Q: The target is a DUF2507 domain-containing protein from Weissella: MAEELAATNGFNAFSLTLLRDRLLPEILQEDQNEITYWAGKSLARGIELHGIADIIRFFFDAGFGTLSIEAQNETEQTWHLTGEIIDMRLYENEQASFDLEAGFLAAQTQAQINYGAEAVWKLAKNKVIITVYTEVPATLPN

The starting design is a 76-residue minibinder: SRRRRRKLRIAIAVFEMVDLFFEAAGGQPSEEEMREFEEAVMELIRRAREGNGNISPDDVERAFSAFMDILRRRRR

Folding the sequences together gives this model.
């Protein structure tokens, strides 16, 4: 299983998974979800991306997974996160959190539209669904 | 609170270590280097369990920096 993640983006995913699924729960304990969401926002602040395509490419390169946007309504985006990294994380850890990704997407959306955004996530069959809510009607460019 | 701010600083430091590890490994760590990284993280996990979650951001950075120095020396 670890050998299948030896590609460059697979190594980023391996490193991130070990730290976030094995180390951080021991330190953050009951505060994990809230703090990880905020950490995702903090991580996003130093990364300049433009539009949907840049965000998708970043997720793949950073080892977060394969990201796609399924819908952009006036104040709501629906993203799907899939891929071998997601499958492995859920197989290895039933309690795997995706608050980091949600916080990252919220902060990136807020940075690009210049209005508030927040995000939530949930598990569905073979995917993570991340919903971003924006303060005002606004959409990310392609 | 001060406890939550401490936990946030630790979380941010941990996530930033991915970039530092990648840089120290020259962009593509070997299978041996990946295993050594896992062992270093497992040691931090043991220390966190023993301290009931009371590991400082400085402790994390020091342990990781020491590990990174070993990798950099080996690759040169």
């Amino acid at each position: 299983m670890a050998e299948e993640l030896a590609a460059t983006n697979g190594f980023n995913a391996f490193s991130l998974t070990l730290l976030r699924d094995r180390l951080l729960p021991e330190i953050l304990q009951e505060d994990q979800n809230e703090i990880t969401y905020w950490a995702g926002k903090s991580l996003a602040r130093g990364i300049e991306l433009h539009g949907i395509a840049d965000i998708i490419r970043f997720f793949f390169d950073a080892g977060f997974g394969t990201l796609s946007i399924e819908a952009q309504n006036e104040t709501e985006q629906t993203w799907h996160l899939t891929g071998e990294i997601i499958d492995m994380r859920l197989y290895e850890n039933e309690q795997a959190s995706f608050d980091l990704e949600a916080g990252f997407l919220a902060a990136q959306t807020q940075a690009q539209i210049n209005y508030g955004a927040e995000a939530v996530w949930k598990l569905a069959k073979n995917k993570v669904i991340i919903t971003v809510y924006t303060e005002v009607p606004a959409t990310l460019p392609n | 609170s001060r406890r939550r701010r401490r936990k946030l600083r630790i979380a941010i430091a941990v996530f930033e270590m991915v970039d530092l590890f990648f840089e120290a490994a020259g962009g593509q760590p070997s299978e041996e280097e990946m295993r050594e990284f896992e062992e270093a993280v497992m040691e931090l996990i043991r220390r966190a369990r023993e301290g009931n979650g009371n590991i400082s951001p400085d402790d994390v950075e020091r342990a990781f920096s020491a590990f990174m120095d070993i990798l950099r020396r080996r690759r040169r």

How does it sit?

A: The structures and outcomes here are all computed, and none comes from an experiment. The binder's first two helices cover a hydrophobic target surface that includes Phe11, Leu19, Leu23, Ile27 and Ile35. At its edge, binder Lys7 and Arg49 form salt bridges with target Asp31 and Glu26, respectively.

Q: What does Phe22Gln do in the binder's first helix?

A: Phe22 rests against target Thr8 and Phe11. The variant performs about the same in silico, so the parent sequence stays. Glutamine meets target Asn12 and Ala62, while binder Phe67 picks up Phe11, perhaps compensating.

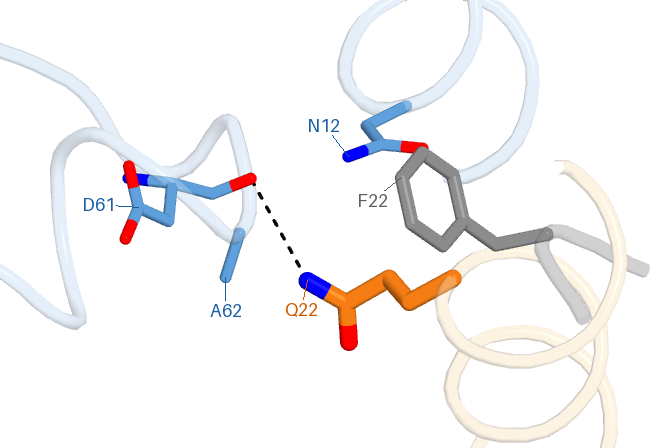
Phe22Gln near target Asn12 and Ala62, with the old binder overlaid on the new pose, the old side chain gray, the new one orange and target residues blue. Only one of the repeated predictions is pictured each time, with dashes for its possible hydrogen bonds; the text counts only contacts that most of the models share.

Q: And Arg4Lys/Gly27Pro?

A: Arg4, in the first helix, grazes target Asp31, Glu34 and Ile35, and loop residue Gly27 grazes target Thr8. This variant is a better predicted binder and becomes the parent sequence. Lys4 lies against Asp31 and forms a salt bridge with Glu34, while Pro27 brushes target Asn9. Charge pairing or a stiffer loop could be responsible.

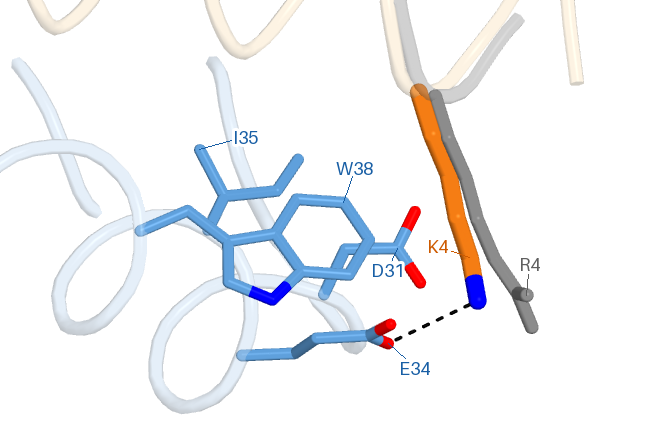
Arg4Lys beside target Asp31, Glu34 and Ile35.

Q: What about Lys7Leu/Ala48Gly?

A: Besides pairing with Asp31, Lys7 contacts target Leu28 and Ile35 and hydrogen-bonds to the Leu28 backbone. Ala48, in the second helix, skims target Glu26 and Ile27. The pair underperforms in silico. Leucine keeps the hydrophobic contacts but loses both polar bonds, and glycine makes no lasting contact and may loosen its helix.

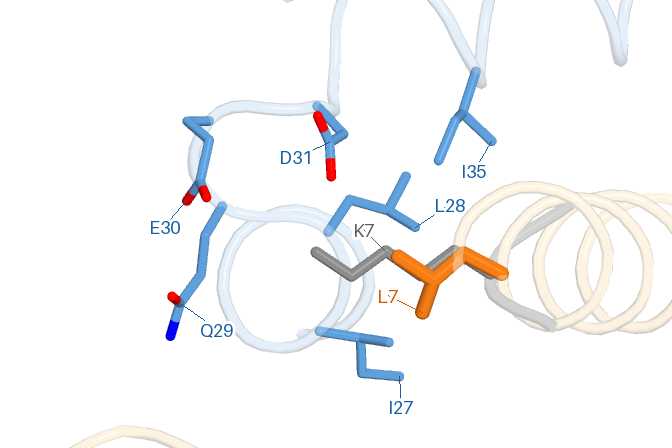
Lys7Leu with target Leu28, Asp31 and Ile35.

Q: How does Arg49Lys/Ile55Ala fare?

A: Arg49 pairs with target Glu26, and Ile55, in the following loop, leans on target Ile27. The result is a poorer predicted binder. Lys49 touches Glu26 without the salt bridge, and alanine seems too short to reach Ile27. Either loss could matter.

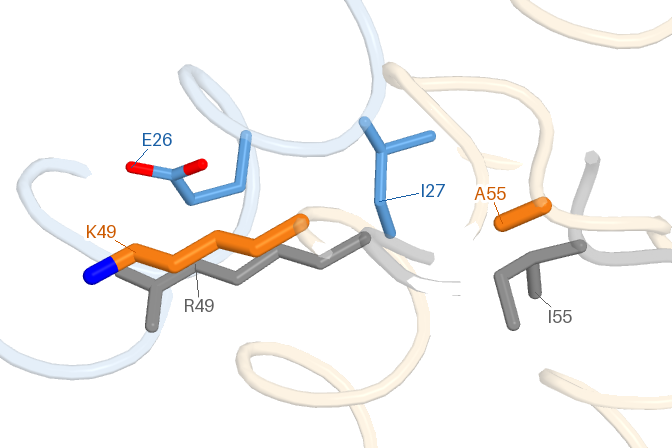
Arg49Lys/Ile55Ala near target Glu26 and Ile27.

Q: What happens with Leu8Val/Val14Arg?

A: In the first helix, Leu8 contacts target Ile35, Trp38 and Ala39, and Val14 meets target Leu19 and Leu24. The variant underperforms badly in silico, and no reliable binding arrangement emerges. Forcing a large, charged arginine between leucines is a plausible cause, though Val8 may contribute.

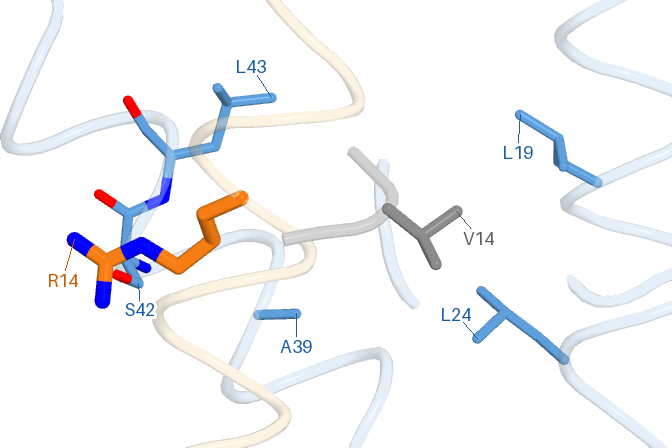
Val14Arg overlaid on the earlier design's pose, near target Leu19 and Leu24.

Q: And Phe15Leu/Met17Gly, in the same helix?

A: Phe15 sits among target Arg20, Leu24, Ala39 and Leu100, while Met17 just reaches target Leu19. Predicted binding is essentially unchanged, and the mutations are not kept. Leucine retains Leu24 and Leu100, which may suffice. Glycine has no stable partner, but binder Asn52 gains a backbone hydrogen bond with target Gln29.

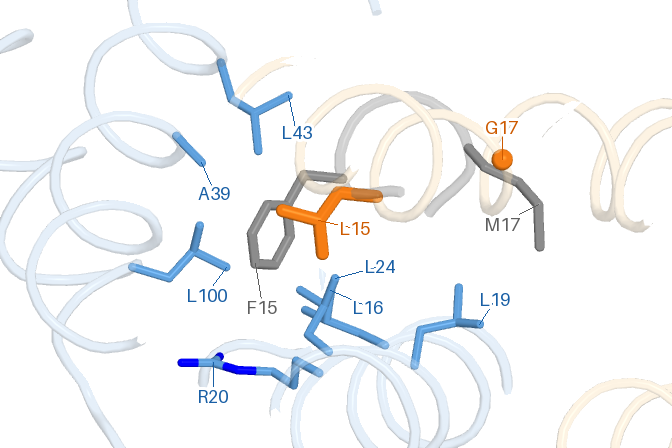
Phe15Leu/Met17Gly among target Leu19, Leu24 and Leu100.

Q: What does Lys4Leu do?

A: Lys4 engages target Asp31 and Glu34. With leucine, the design underperforms in silico. Leu4 touches target Asp31 and Ile35, but the salt bridge disappears, as do contacts farther along the binder helix. This acidic patch appears to prefer a positive charge.

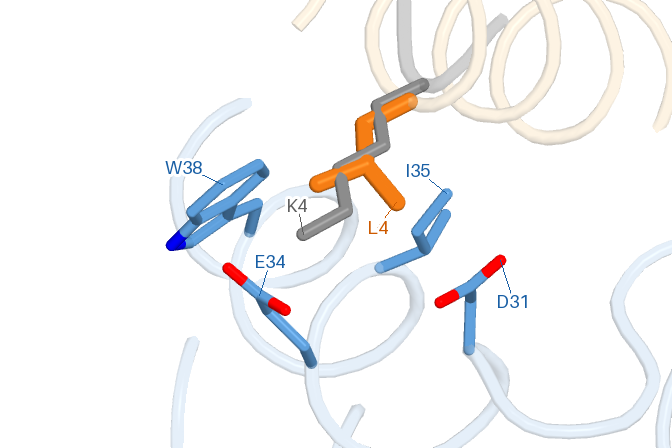
Lys4Leu beside target Asp31, Glu34 and Ile35.

Q: How about Lys4Tyr/Phe22Lys?

A: Lys4 has those same acidic partners, and Phe22 now lies against target Asn12 and Ala62. This is a poorer predicted binder. Tyrosine meets target Glu34 and Ile35 without pairing charges, and Lys22 only brushes Asn12. Both the lost salt bridge and the lost ring may count.

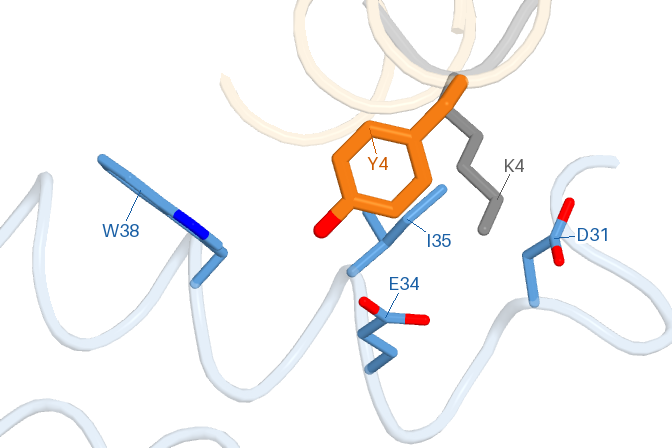
Lys4Tyr with target Asp31, Glu34 and Ile35.

Q: What comes of Leu8His?

A: Leu8 rests on target Ile35, Trp38 and Ala39. Histidine outperforms it in silico and joins the parent sequence. His8 keeps Ile35 and Trp38, binder Ile12 shifts onto Trp38, and binder Lys4 gains a salt bridge with target Asp31. A flat, partly polar ring may suit the space beside tryptophan.

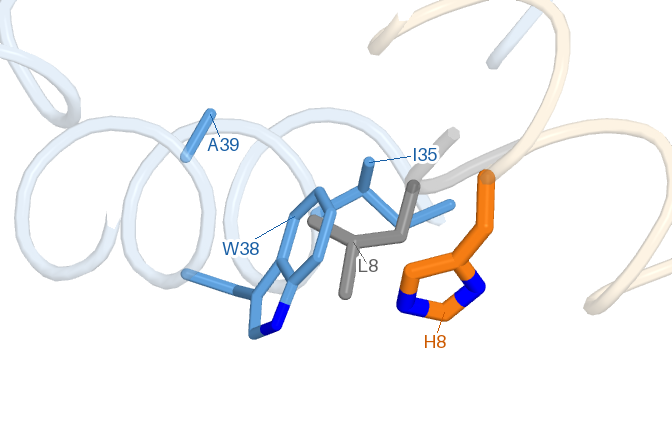
Leu8His against target Ile35, Trp38 and Ala39.

Q: What does Phe22Gln do in this background?

A: Here Phe22 touches target Leu16. The variant underperforms in silico, although glutamine hydrogen-bonds to the backbone of target Ala62. Binder His8 loses target Ile35, and nearby salt bridges rearrange. Since the same mutation is neutral in the starting design, the ring's value probably depends on how the rest of the binder sits.

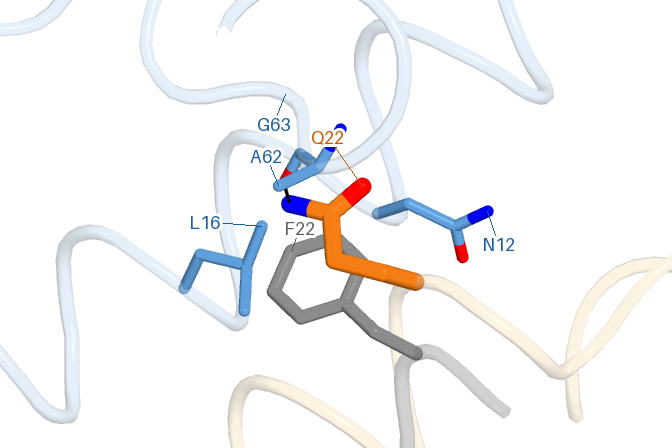
Phe22Gln near target Asn12, Leu16 and Ala62.

Q: And Met42Asp, in the second helix?

A: Met42 lies along target Arg22. Aspartate makes a poorer predicted binder. Despite its opposite charge, it holds no contact with Arg22, and neighbouring packing shifts. Methionine's long, nonpolar side chain probably fits arginine's hydrocarbon stem better.

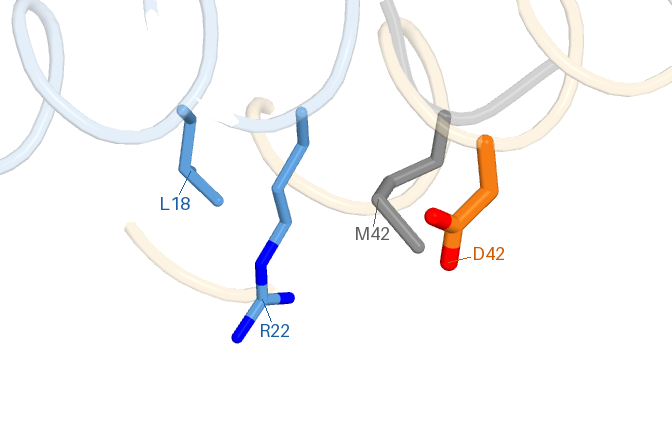
Met42Asp beside target Leu18 and Arg22.

Q: What about Ile10Val/Ile45Val?

A: Ile10, in the first helix, contacts target Ile27, and Ile45, in the second, contacts target Arg22 and Leu23. The variant outperforms by a wide margin in silico and becomes the parent sequence. Val10 keeps Ile27, and Val45 keeps only Leu23. Elsewhere, binder Met34 gains target Phe14, and binder Phe37 gains target Leu18. Smaller side chains may let the helices settle, but the contacts do not explain so large a gain or show which mutation supplies it.

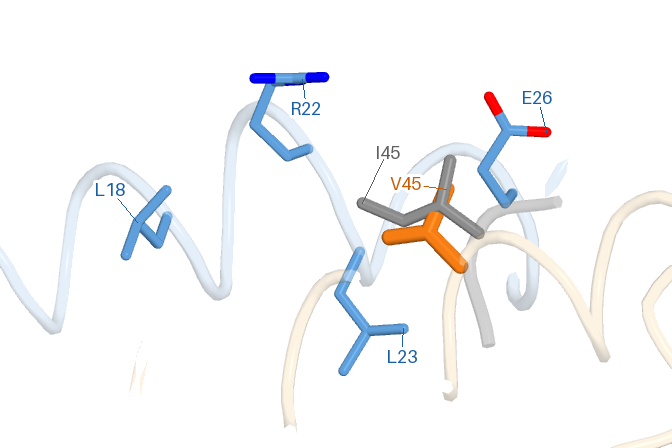
Ile45Val with target Arg22, Leu23 and Glu26.

Q: How does Phe22Gln/Asn52Asp compare?

A: Phe22 now nestles among target Asn12, Leu43, Phe58, Ala62 and Phe64, and loop residue Asn52 hydrogen-bonds to target Gln29. In silico, the pair underperforms. Asp52 keeps that bond, while Gln22 leaves the mostly hydrophobic pocket for target Phe11. The vacated pocket is a likely cost, though the added charge cannot be excluded.

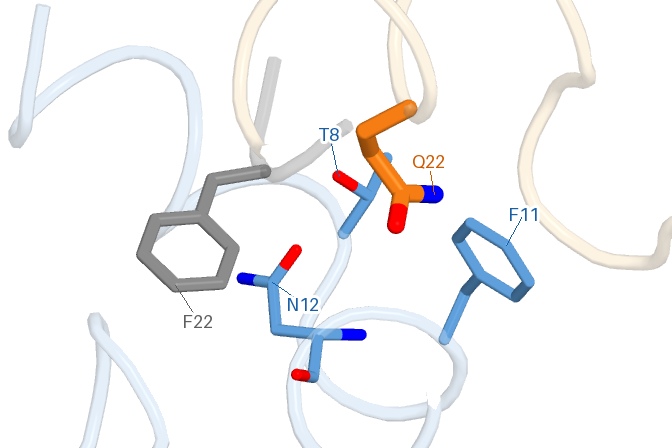
Phe22Gln near target Thr8, Phe11 and Asn12, with the old binder overlaid on the new pose.

Q: And Met17Asn/Met34Phe?

A: Met17 contacts target Leu19, and Met34, in the second helix, spans target Phe11 and Phe14. Together the mutations give a poorer predicted binder. Asn17 loses contact, and Phe34 retains only Phe11. Glycine at 17 is tolerated in an earlier pair, so the rigid ring at 34 may be the problem, but neither change is isolated.

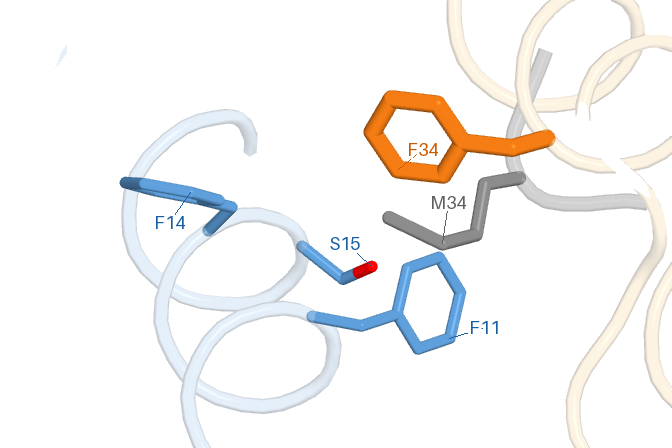
Met34Phe beside target Phe11, Phe14 and Ser15.

Q: What follows from Ala48Gly/Phe64Leu?

A: Ala48 rests on target Glu26, and the binder's Phe64 reaches from its third helix to target Leu19. This is a far poorer predicted binder. Gly48 loses its contact, and Leu64 scarcely reaches Leu19. Both variants containing Gly48 fall behind, consistent with a weakened helix, but each carries another mutation.

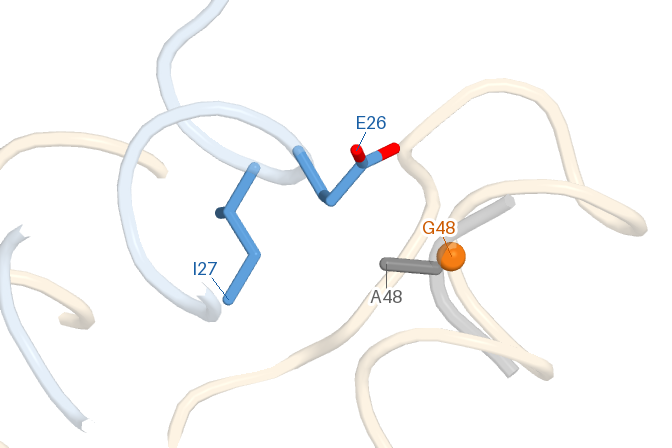
Ala48Gly near target Glu26 and Ile27.

Q: What does Ala25Leu do?

A: Ala25 sits in the loop after the first helix, with no persistent target contact. The variant underperforms sharply in silico. Leucine gains a contact with target Phe11, which does not explain the drop. It might crowd the binder residues already gathered around that ring.

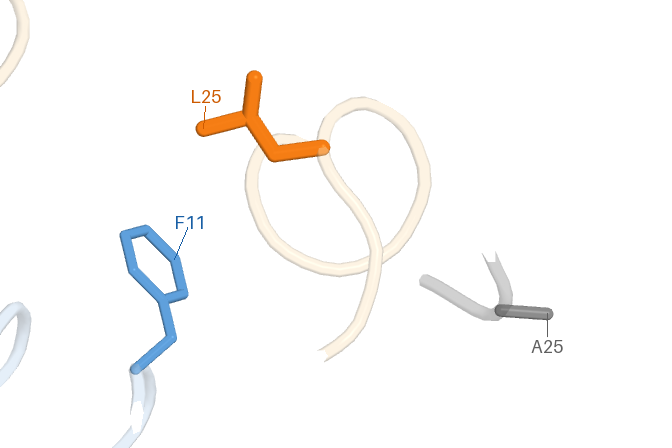
Ala25Leu beside target Phe11, with the old binder overlaid on the new pose.

Q: Which design comes out best?

A: The one carrying Arg4Lys/Leu8His/Ile10Val/Gly27Pro/Ile45Val is a far better predicted binder than the start, with a confidently modelled interface. Its sequence is: SRRKRRKHRVAIAVFEMVDLFFEAAGPQPSEEEMREFEEAVMELVRRAREGNGNISPDDVERAFSAFMDILRRRRR

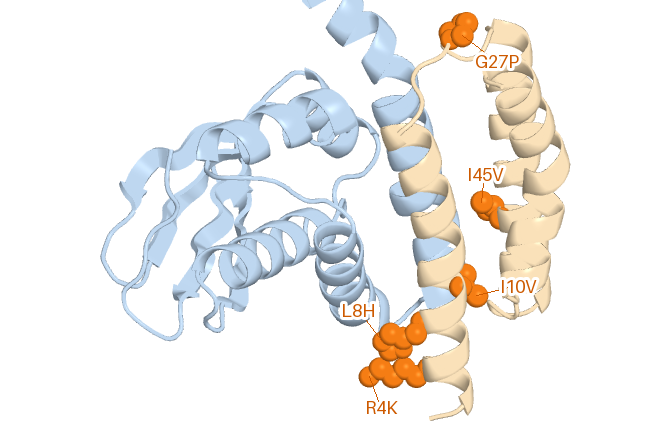
The final complex, with the target pale blue, the binder pale orange and side chains that differ from the start as orange spheres.

Q: What does this target want from a binder?

A: The predictions favor a hydrophobic face bordered by positive charge. Binder Val14, Phe15, Phe37 and Phe64 cover the target's leucines, Phe22 fills a largely nonpolar pocket, Met34 spans target Phe11 and Phe14, and Met42 lies along target Arg22. At the edge, binder Lys4, Lys7 and Arg49 pair with target Glu34, Asp31 and Glu26.

They also favor fit over bulk, with histidine at binder position 8, valines at 10 and 45 taken together, and alanine at 25. They argue against leucine at 4 or 25, aspartate at 42 and, in the improved designs, a polar residue at 22. On the less certain evidence of paired mutations, they also discourage arginine at 14, glycine at 48, and smaller side chains at 55 and 64.